Antibody variants against a Rhodobacterales Hpt domain protein

The target is an Hpt domain protein from Rhodobacterales: MIDWPRVAELRDEIGVTEFDEVVPLFLQEVEATIADLPLRLHSAPETEAALHSLRGSALNLGFSAFAAICDDYEKTASAGDTAGIDMTLIAGLYEQSREAFLRDLPNQIAA

The starting antibody Fv, numbered sequentially along each of VH and VL, is: VH: QVQLVQSGAEVKKPGASVKVSCKASGYDFKLYNMHWVRQAPGQGLEWMGYIFPSKGRTKYNEKFKGKATMTSDTSASTAYMELSSLRSDDTAVYYCARNDILLTGFDYWGQGTTVTVSS VL: DIVMTQSPSTLSASVGDRVTITCKASQSIFLRLAWYQQKPGKAPKLLISDASRLQSGVPSRFSGSGSGTEFTLTISSLQPDDFATYFCQQHFILSSTFGQGTKLEIK

In silico complex, binder last:
Amino acid sequence: MIDWPRVAELRDEIGVTEFDEVVPLFLQEVEATIADLPLRLHSAPETEAALHSLRGSALNLGFSAFAAICDDYEKTASAGDTAGIDMTLIAGLYEQSREAFLRDLPNQIAA
Amino acid sequence: QVQLVQSGAEVKKPGASVKVSCKASGYDFKLYNMHWVRQAPGQGLEWMGYIFPSKGRTKYNEKFKGKATMTSDTSASTAYMELSSLRSDDTAVYYCARNDILLTGFDYWGQGTTVTVSS
Amino acid sequence: DIVMTQSPSTLSASVGDRVTITCKASQSIFLRLAWYQQKPGKAPKLLISDASRLQSGVPSRFSGSGSGTEFTLTISSLQPDDFATYFCQQHFILSSTFGQGTKLEIK
Repeated sequence: MIDWPRVAELRDEIGVTEFDEVVPLFLQEVEATIADLPLRLHSAPETEAALHSLRGSALNLGFSAFAAICDDYEKTASAGDTAGIDMTLIAGLYEQSREAFLRDLPNQIAA
Repeated sequence: QVQLVQSGAEVKKPGASVKVSCKASGYDFKLYNMHWVRQAPGQGLEWMGYIFPSKGRTKYNEKFKGKATMTSDTSASTAYMELSSLRSDDTAVYYCARNDILLTGFDYWGQGTTVTVSS
Repeated sequence: DIVMTQSPSTLSASVGDRVTITCKASQSIFLRLAWYQQKPGKAPKLLISDASRLQSGVPSRFSGSGSGTEFTLTISSLQPDDFATYFCQQHFILSSTFGQGTKLEIK
């Protein structure tokens, strides 16, 4: 669900203060992109670009399972198909990832 | 210490506009969403929309699209909401409210601004 | 649009009572549910976020539970300071809807 080694690597690379500022910005970007995605489904190129951006932000947060589904849907959008994109699945997997991240983050960083 | 201080009460005629301000202090203003919520007399809370000052991103409740305009001035740590073409049913208390950094709820609220629309 | 339905609309209770307020969402909002307390002439105060996470400084007699579409706020032993109006709120994917409110009155 969460790639904690990746999260720790990011925190070590940029520092604690910067990490505390960057994580909220990624959460903002991910939720904003999910919120707008239904409006873009009419366009395969716009959908592909949105999913590409979403996958990138997800990987930086360590949301590995969520990033994988974004990657799969990015590939189908690249082939011109957006009809099969399940917005309920995207939102659900994001919410599961967010819950696990927020629940476990204090233990993973402090320990 | 986080504080949100809103501009004073307004009395307006139908057809006019009003701009409510919300000055923030005690935190990094640009990193937090600022939401606007209205409460008509004796009624519940109604979400109007938000602005993310860092990006200027806005999202409006469809009901208020075209009625409300949300802006911010990062150098003044102030959010604004303008209501246009006021009608008597726009009479309400308008709150600004900060989303916490992890997007879980509105952790700090302004004191509210009463807007009264009457002839 | 996600509709939040709160019940009851008004609740009469005595100091020391256990009270429960229910909030139902028209679709799953997972854990993205907050509870607020509002007293007359004051701004709302956040009590609980993510369905069950108690905010700092909020008395432990307040608790929240639920997930998906049905949520509850419980006050285990009602105190005089708890007579107020309570609102639930969904905050799912940068969107928000409030319940209609529950007025908790002294019996």

All structures and binding effects here are computed predictions, not measurements.

How is binding predicted to fare with VH N33Y, F52Y and R57K together? It is greatly impaired, so the starting design remains the baseline. There, VH N33 hydrogen-bonds to target Q28, VH F52 rests against target L25 and Q28, and VH R57 forms a salt bridge with target E29 while touching A32. The variant cannot be placed reliably on the target. Crowding around Q28 is a possible cause, but no single change can be blamed.

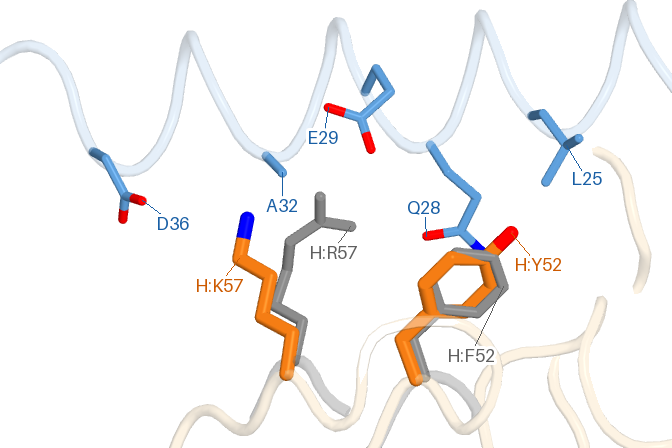
VH R57K and F52Y laid onto the earlier pose, with old side chains gray, new ones orange, and target L25, Q28, E29 and A32 blue. In every panel, a dashed line is a polar contact in that particular model; the text follows the consensus of the predictions, so the two can differ.

Do VH I101F, VH L102F and VL F30T bring about stronger predicted binding than the baseline? No, binding weakens sharply. In the baseline, VH I101 touches target P24, VH L102 meets target L102 and hydrogen-bonds through its backbone to R98, and VL F30 covers target G92 and E95. No dependable pose emerges for the variant. The new rings may be too bulky, or threonine may cover too little of the helix.

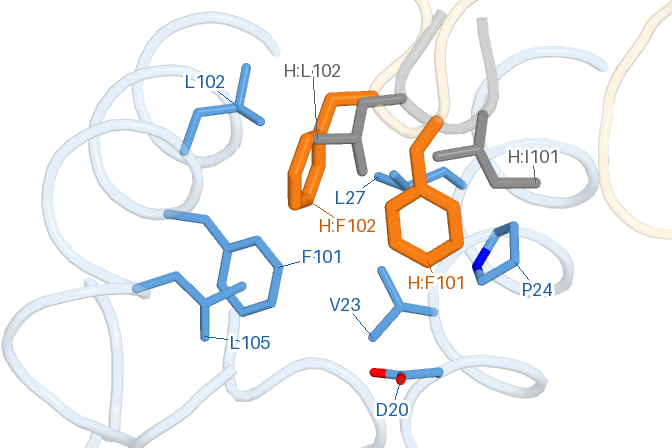
VH I101F and L102F near target V23, P24, L27 and L102.

Could you check whether VL R32D gives the target a stronger partner? No, the predicted partner is far weaker. VL R32 makes salt bridges with target E31 and E95, although it also lies near the positive R98. With aspartate, the binding pose becomes uncertain. Reversing the charge probably turns attraction to the glutamates into repulsion, outweighing any benefit near R98.

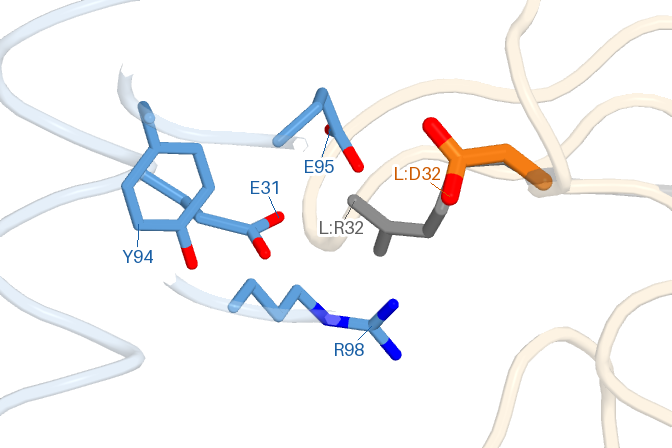
VL R32D laid onto the earlier pose, with target E31, Y94, E95 and R98.

What is the verdict on VH L102H with VL F30K and L94R: a help, a hindrance or neither? A major hindrance, as modelled. The original side chains all supply nonpolar contact: VH L102 with target L102, VL F30 with target G92 and E95, and VL L94 with target E31 and A32. The variant has no trustworthy pose. Its polar groups may be costly to bury, even on an acidic surface.

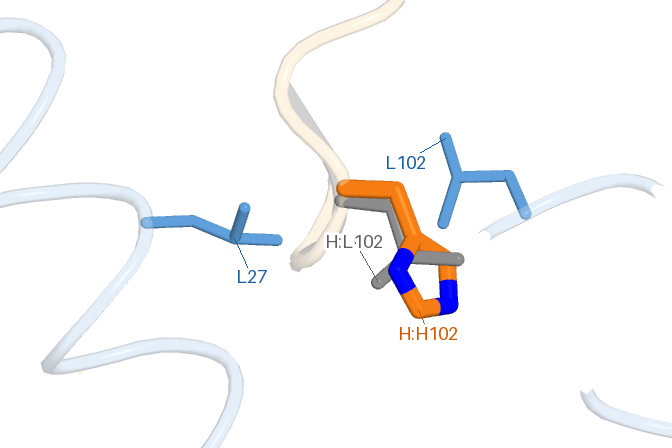
VH L102H laid onto the earlier pose, beside target L27 and L102.

Before VH K55N with VL I93L and L94R goes on an order sheet, is it expected to hurt binding? Yes, predicted binding suffers badly. VH K55 pairs with target E29, VL I93 sits against target I34, A35 and Y94, and VL L94 touches target E31 and A32. The new contacts cannot be assigned with confidence. Asparagine cannot keep the salt bridge, and the VL changes may spoil the fit. VL L94R again accompanies a loss, but is not tested alone.

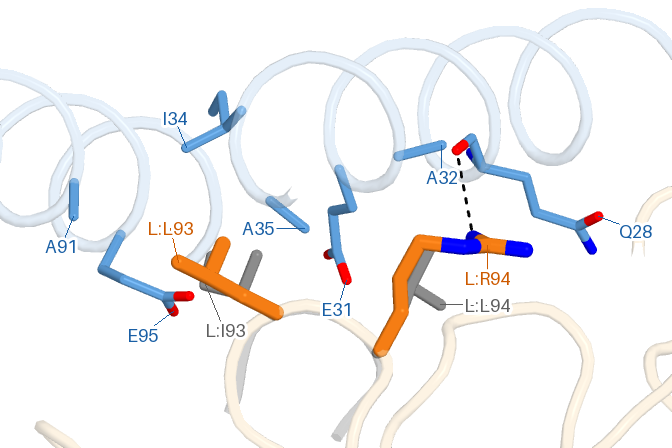
VL I93L and L94R near target E31, A32, I34 and A35.

Is the variant with VL R32H, F92H and L94K a gain, a loss or neutral? A large predicted loss. It replaces the arginine that pairs with target E31 and E95, the ring against target A91 and E95, and the leucine against target E31 and A32. No convincing complex results. Histidine is mostly uncharged at neutral pH, so lost attraction at VL 32 plausibly contributes.

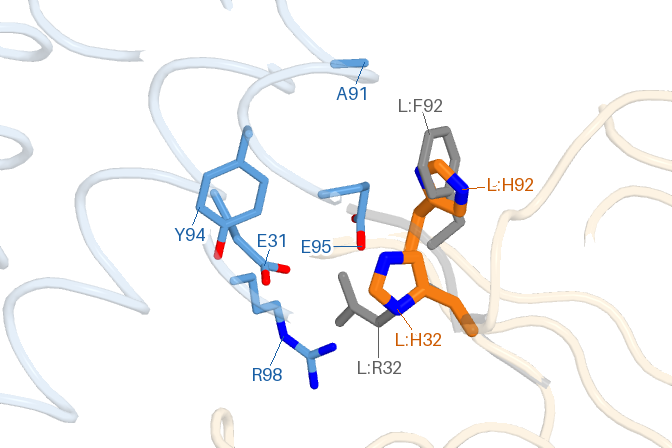
VL R32H and F92H laid onto the earlier pose, with target E31, A91, E95 and R98.

How would you characterise the outcome of VH L103R? Predicted binding is greatly improved, and this variant becomes the baseline. The leucine, in CDR-H3, lies against target L27, Q28 and E31, whereas the arginine only grazes target R98. These contacts do not explain the gain. Removing leucine from that spot may let the antibody settle into a better position.

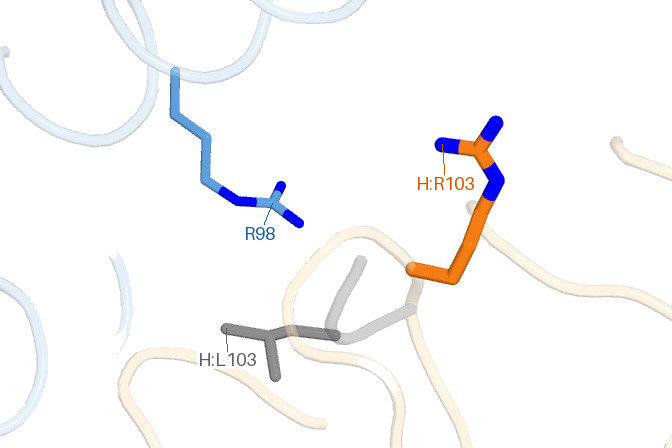
VH L103R beside target R98, with the old binder laid onto the new pose.

Does VH D28K bring about stronger binding than this baseline? Yes, stronger binding is predicted, and the change is carried forward. The aspartate in CDR-H1 holds a negative charge close to target E21, while lysine forms a salt bridge with it. Exchanging repulsion for attraction is the likely reason for the improvement.

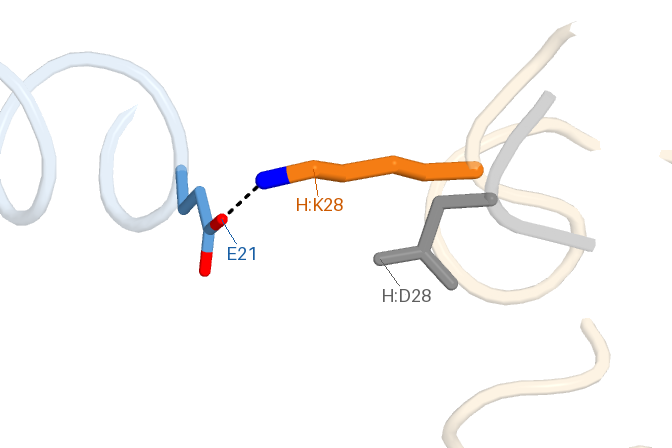
VH D28K beside target E21.

Could you check whether VL F92I makes the antibody a stronger partner? No, a roughly equivalent one is predicted, so phenylalanine stays. Its ring in CDR-L3 touches target A91 and E95, while isoleucine keeps only E95. Elsewhere, VH R57 gains a hydrogen bond to target Q28. An aromatic ring appears dispensable here when another hydrophobic group replaces it.

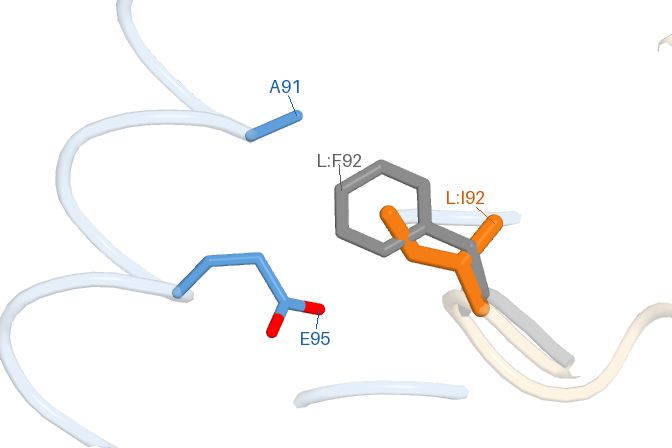
VL F92I with target A91 and E95.

Is VH I101W a help, a hindrance or neither? A severe hindrance to predicted binding, and it is dropped. In the current baseline, this CDR-H3 isoleucine fits against target P24, L27 and Q28, with a backbone hydrogen bond to R98. Tryptophan keeps all of these except Q28 and also reaches target V23 and L102. The contacts alone do not account for so large a loss, though the bulky ring may sit poorly between the helices.

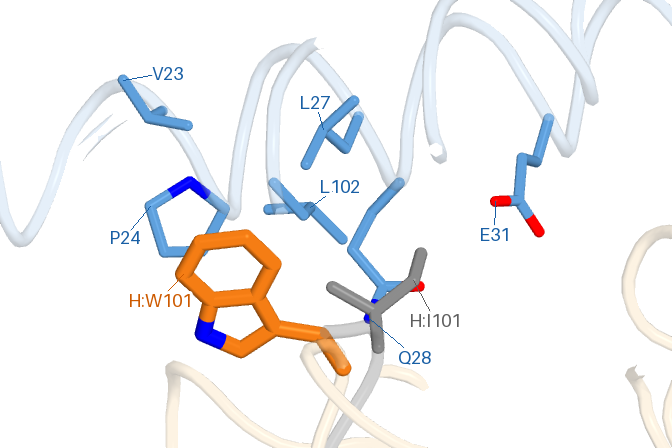
VH I101W among target V23, P24, L27, Q28 and L102.

Would VH R103Y with VL F30Y and R32N hurt binding? Yes, modelled binding suffers, and the baseline stands. VH Y103 brushes target R98 much as arginine does, and VL Y30 preserves contact with target G92 and E95. VL N32, however, offers a hydrogen bond to target E95 in place of salt bridges to E31 and E95. That lost charge is the likeliest cause, though it is not isolated. New hydrogen bonds from VH Y50 and R57 to target Q28 apparently do not compensate.

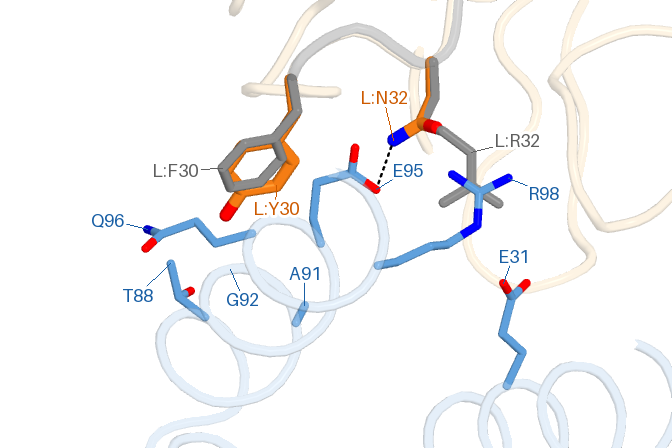
VL F30Y and R32N with target E31, G92, E95 and R98.

Should VL L94Y be labelled a gain, a loss or neutral? Neutral in the prediction, so it is not kept. The CDR-L3 leucine contacts target Q28, E31 and A32, while tyrosine lies against target I34, A35, P38, M87 and A91. VL I93 trades target E31 for A91, and VH K59 gains a salt bridge with target D36. The interface rearranges without an evident advantage.

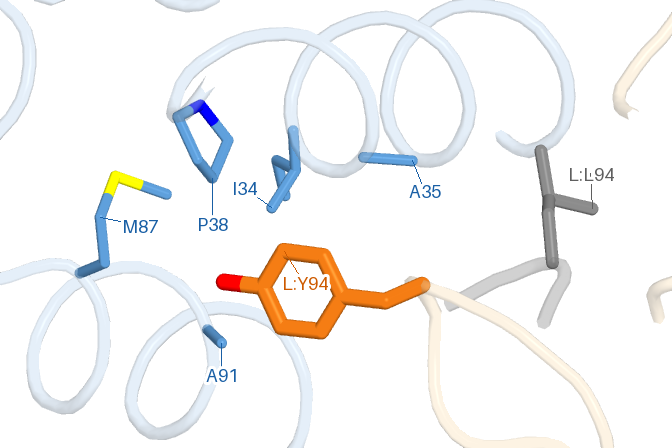
VL L94Y with target I34, A35, P38, M87 and A91, the old binder laid onto the new pose.

What happens to binding with VL L94Q? It is predicted to be essentially unchanged, and leucine stays. Glutamine retains contact with target E31 and A32, and touches A35 instead of Q28. The position seems to tolerate an uncharged polar side chain.

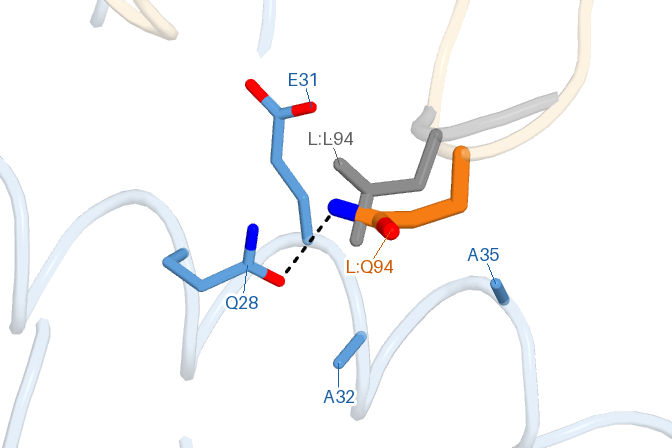
VL L94Q with target Q28, E31, A32 and A35.

Do VH Y50L, VH R57Y and VL L31R produce stronger binding than the baseline? Yes, computed binding is stronger, and all three are carried forward. In CDR-H2, VH Y57 gives up arginine's salt bridge to target E29, keeps contact with A32, and both leans on and hydrogen-bonds to D36. VH 50 goes from skimming target Q28 to no consistent contact, while VL 31 only brushes target E99 before and after.

Elsewhere, VH S54 gains a hydrogen bond to target Q28, VH K59 and VL L94 reach target A35, and VH F52 leaves target L25. A better fit along this helix may explain the gain, but the credit cannot be given to any one change.

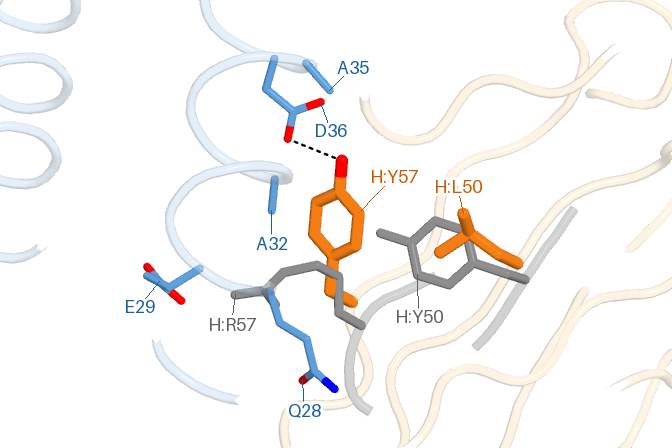
VH R57Y and Y50L with target Q28, E29, A32, A35 and D36.

Can you tell whether VH Y32P gives the target a stronger partner? No, an equivalent one is expected, and the baseline is retained. Tyrosine and proline both make only marginal contact with target Q28 from CDR-H1. The neighbouring VH L31 gains a backbone hydrogen bond to Q28, with no apparent net benefit.

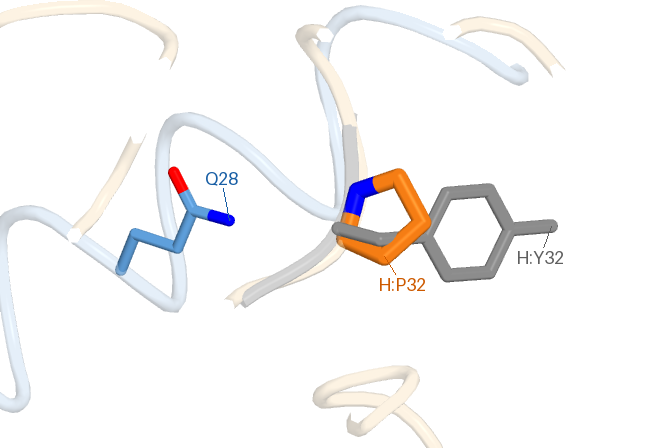
VH Y32P near target Q28.

What is your verdict on VL H91S: help, hindrance or neither? Neither, according to the prediction, so histidine stays. This CDR-L3 position has no sustained contact with the target in either form, which probably explains why a smaller side chain matters so little.

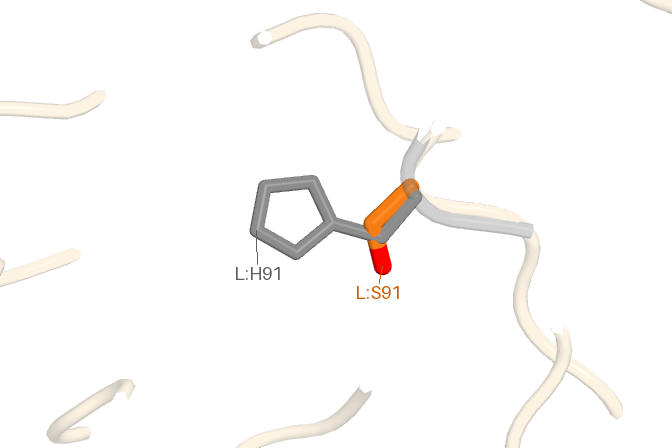
VL H91S, with no target residue close enough to be drawn.

Before VL L94V is ordered, is it expected to hurt binding? No, it is predicted to be essentially neutral, and the baseline keeps leucine. Valine holds on to target E31 and A35 but loses A32. Meanwhile, VH K59 exchanges its contact with target A35 for a salt bridge to D36. As with tyrosine and glutamine, the interface seems able to adjust.

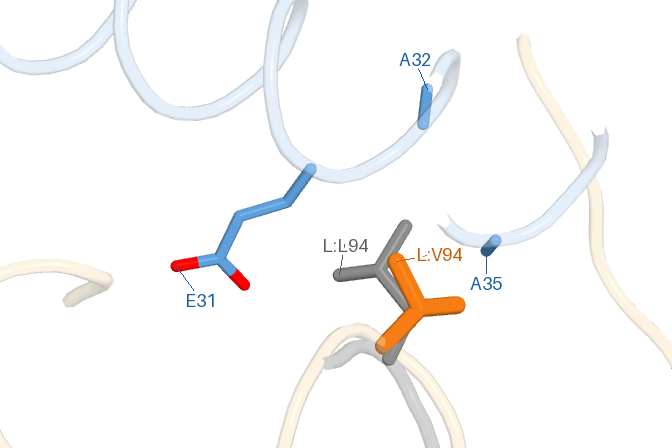
VL L94V with target E31, A32 and A35.

The best design overall carries VH D28K, Y50L, R57Y and L103R with VL L31R. It is predicted to bind far better than the start, with a confidently modelled interface.

Its sequence is: VH: QVQLVQSGAEVKKPGASVKVSCKASGYKFKLYNMHWVRQAPGQGLEWMGLIFPSKGYTKYNEKFKGKATMTSDTSASTAYMELSSLRSDDTAVYYCARNDILRTGFDYWGQGTTVTVSS VL: DIVMTQSPSTLSASVGDRVTITCKASQSIFRRLAWYQQKPGKAPKLLISDASRLQSGVPSRFSGSGSGTEFTLTISSLQPDDFATYFCQQHFILSSTFGQGTKLEIK

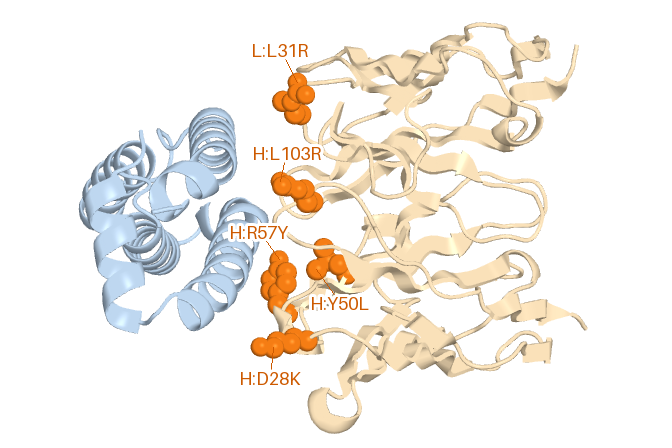
The whole final complex, with the target pale blue, the binder pale orange and side chains that differ from the start as orange spheres.

What, then, does this target want from a binder? The predictions favor positive side chains facing the glutamates on its helices: VH K28 at target E21, and VL R32 at target E31 and E95. Single changes support both. VH K55 also pairs with target E29, though its contribution is not isolated. At VH 103, arginine is strongly favored over leucine despite making little direct contact.

The predictions also favor well-fitted nonpolar contacts, notably the compact VH I101 against target P24, L27 and Q28. VL F30, F92 and I93 cover the surface around target I34, A35 and A91 to E95, and isoleucine serves about as well at VL 92. In the final model, VH N33 and S54 hydrogen-bond to target Q28, the backbone of VH I101 and L102 to target R98, and VH Y57, favored as part of a combination, to target D36.

VL 94 accepts several uncharged side chains, and the changes tried at VH 32 and VL 91 matter little. The predictions argue against acidic residues at VH 28 or VL 32 and against tryptophan at VH 101. Less certainly, since the evidence comes from combined changes, they also disfavor a neutral residue at VL 32, a positive one at VL 94, and replacing several nonpolar contacts with polar groups at once.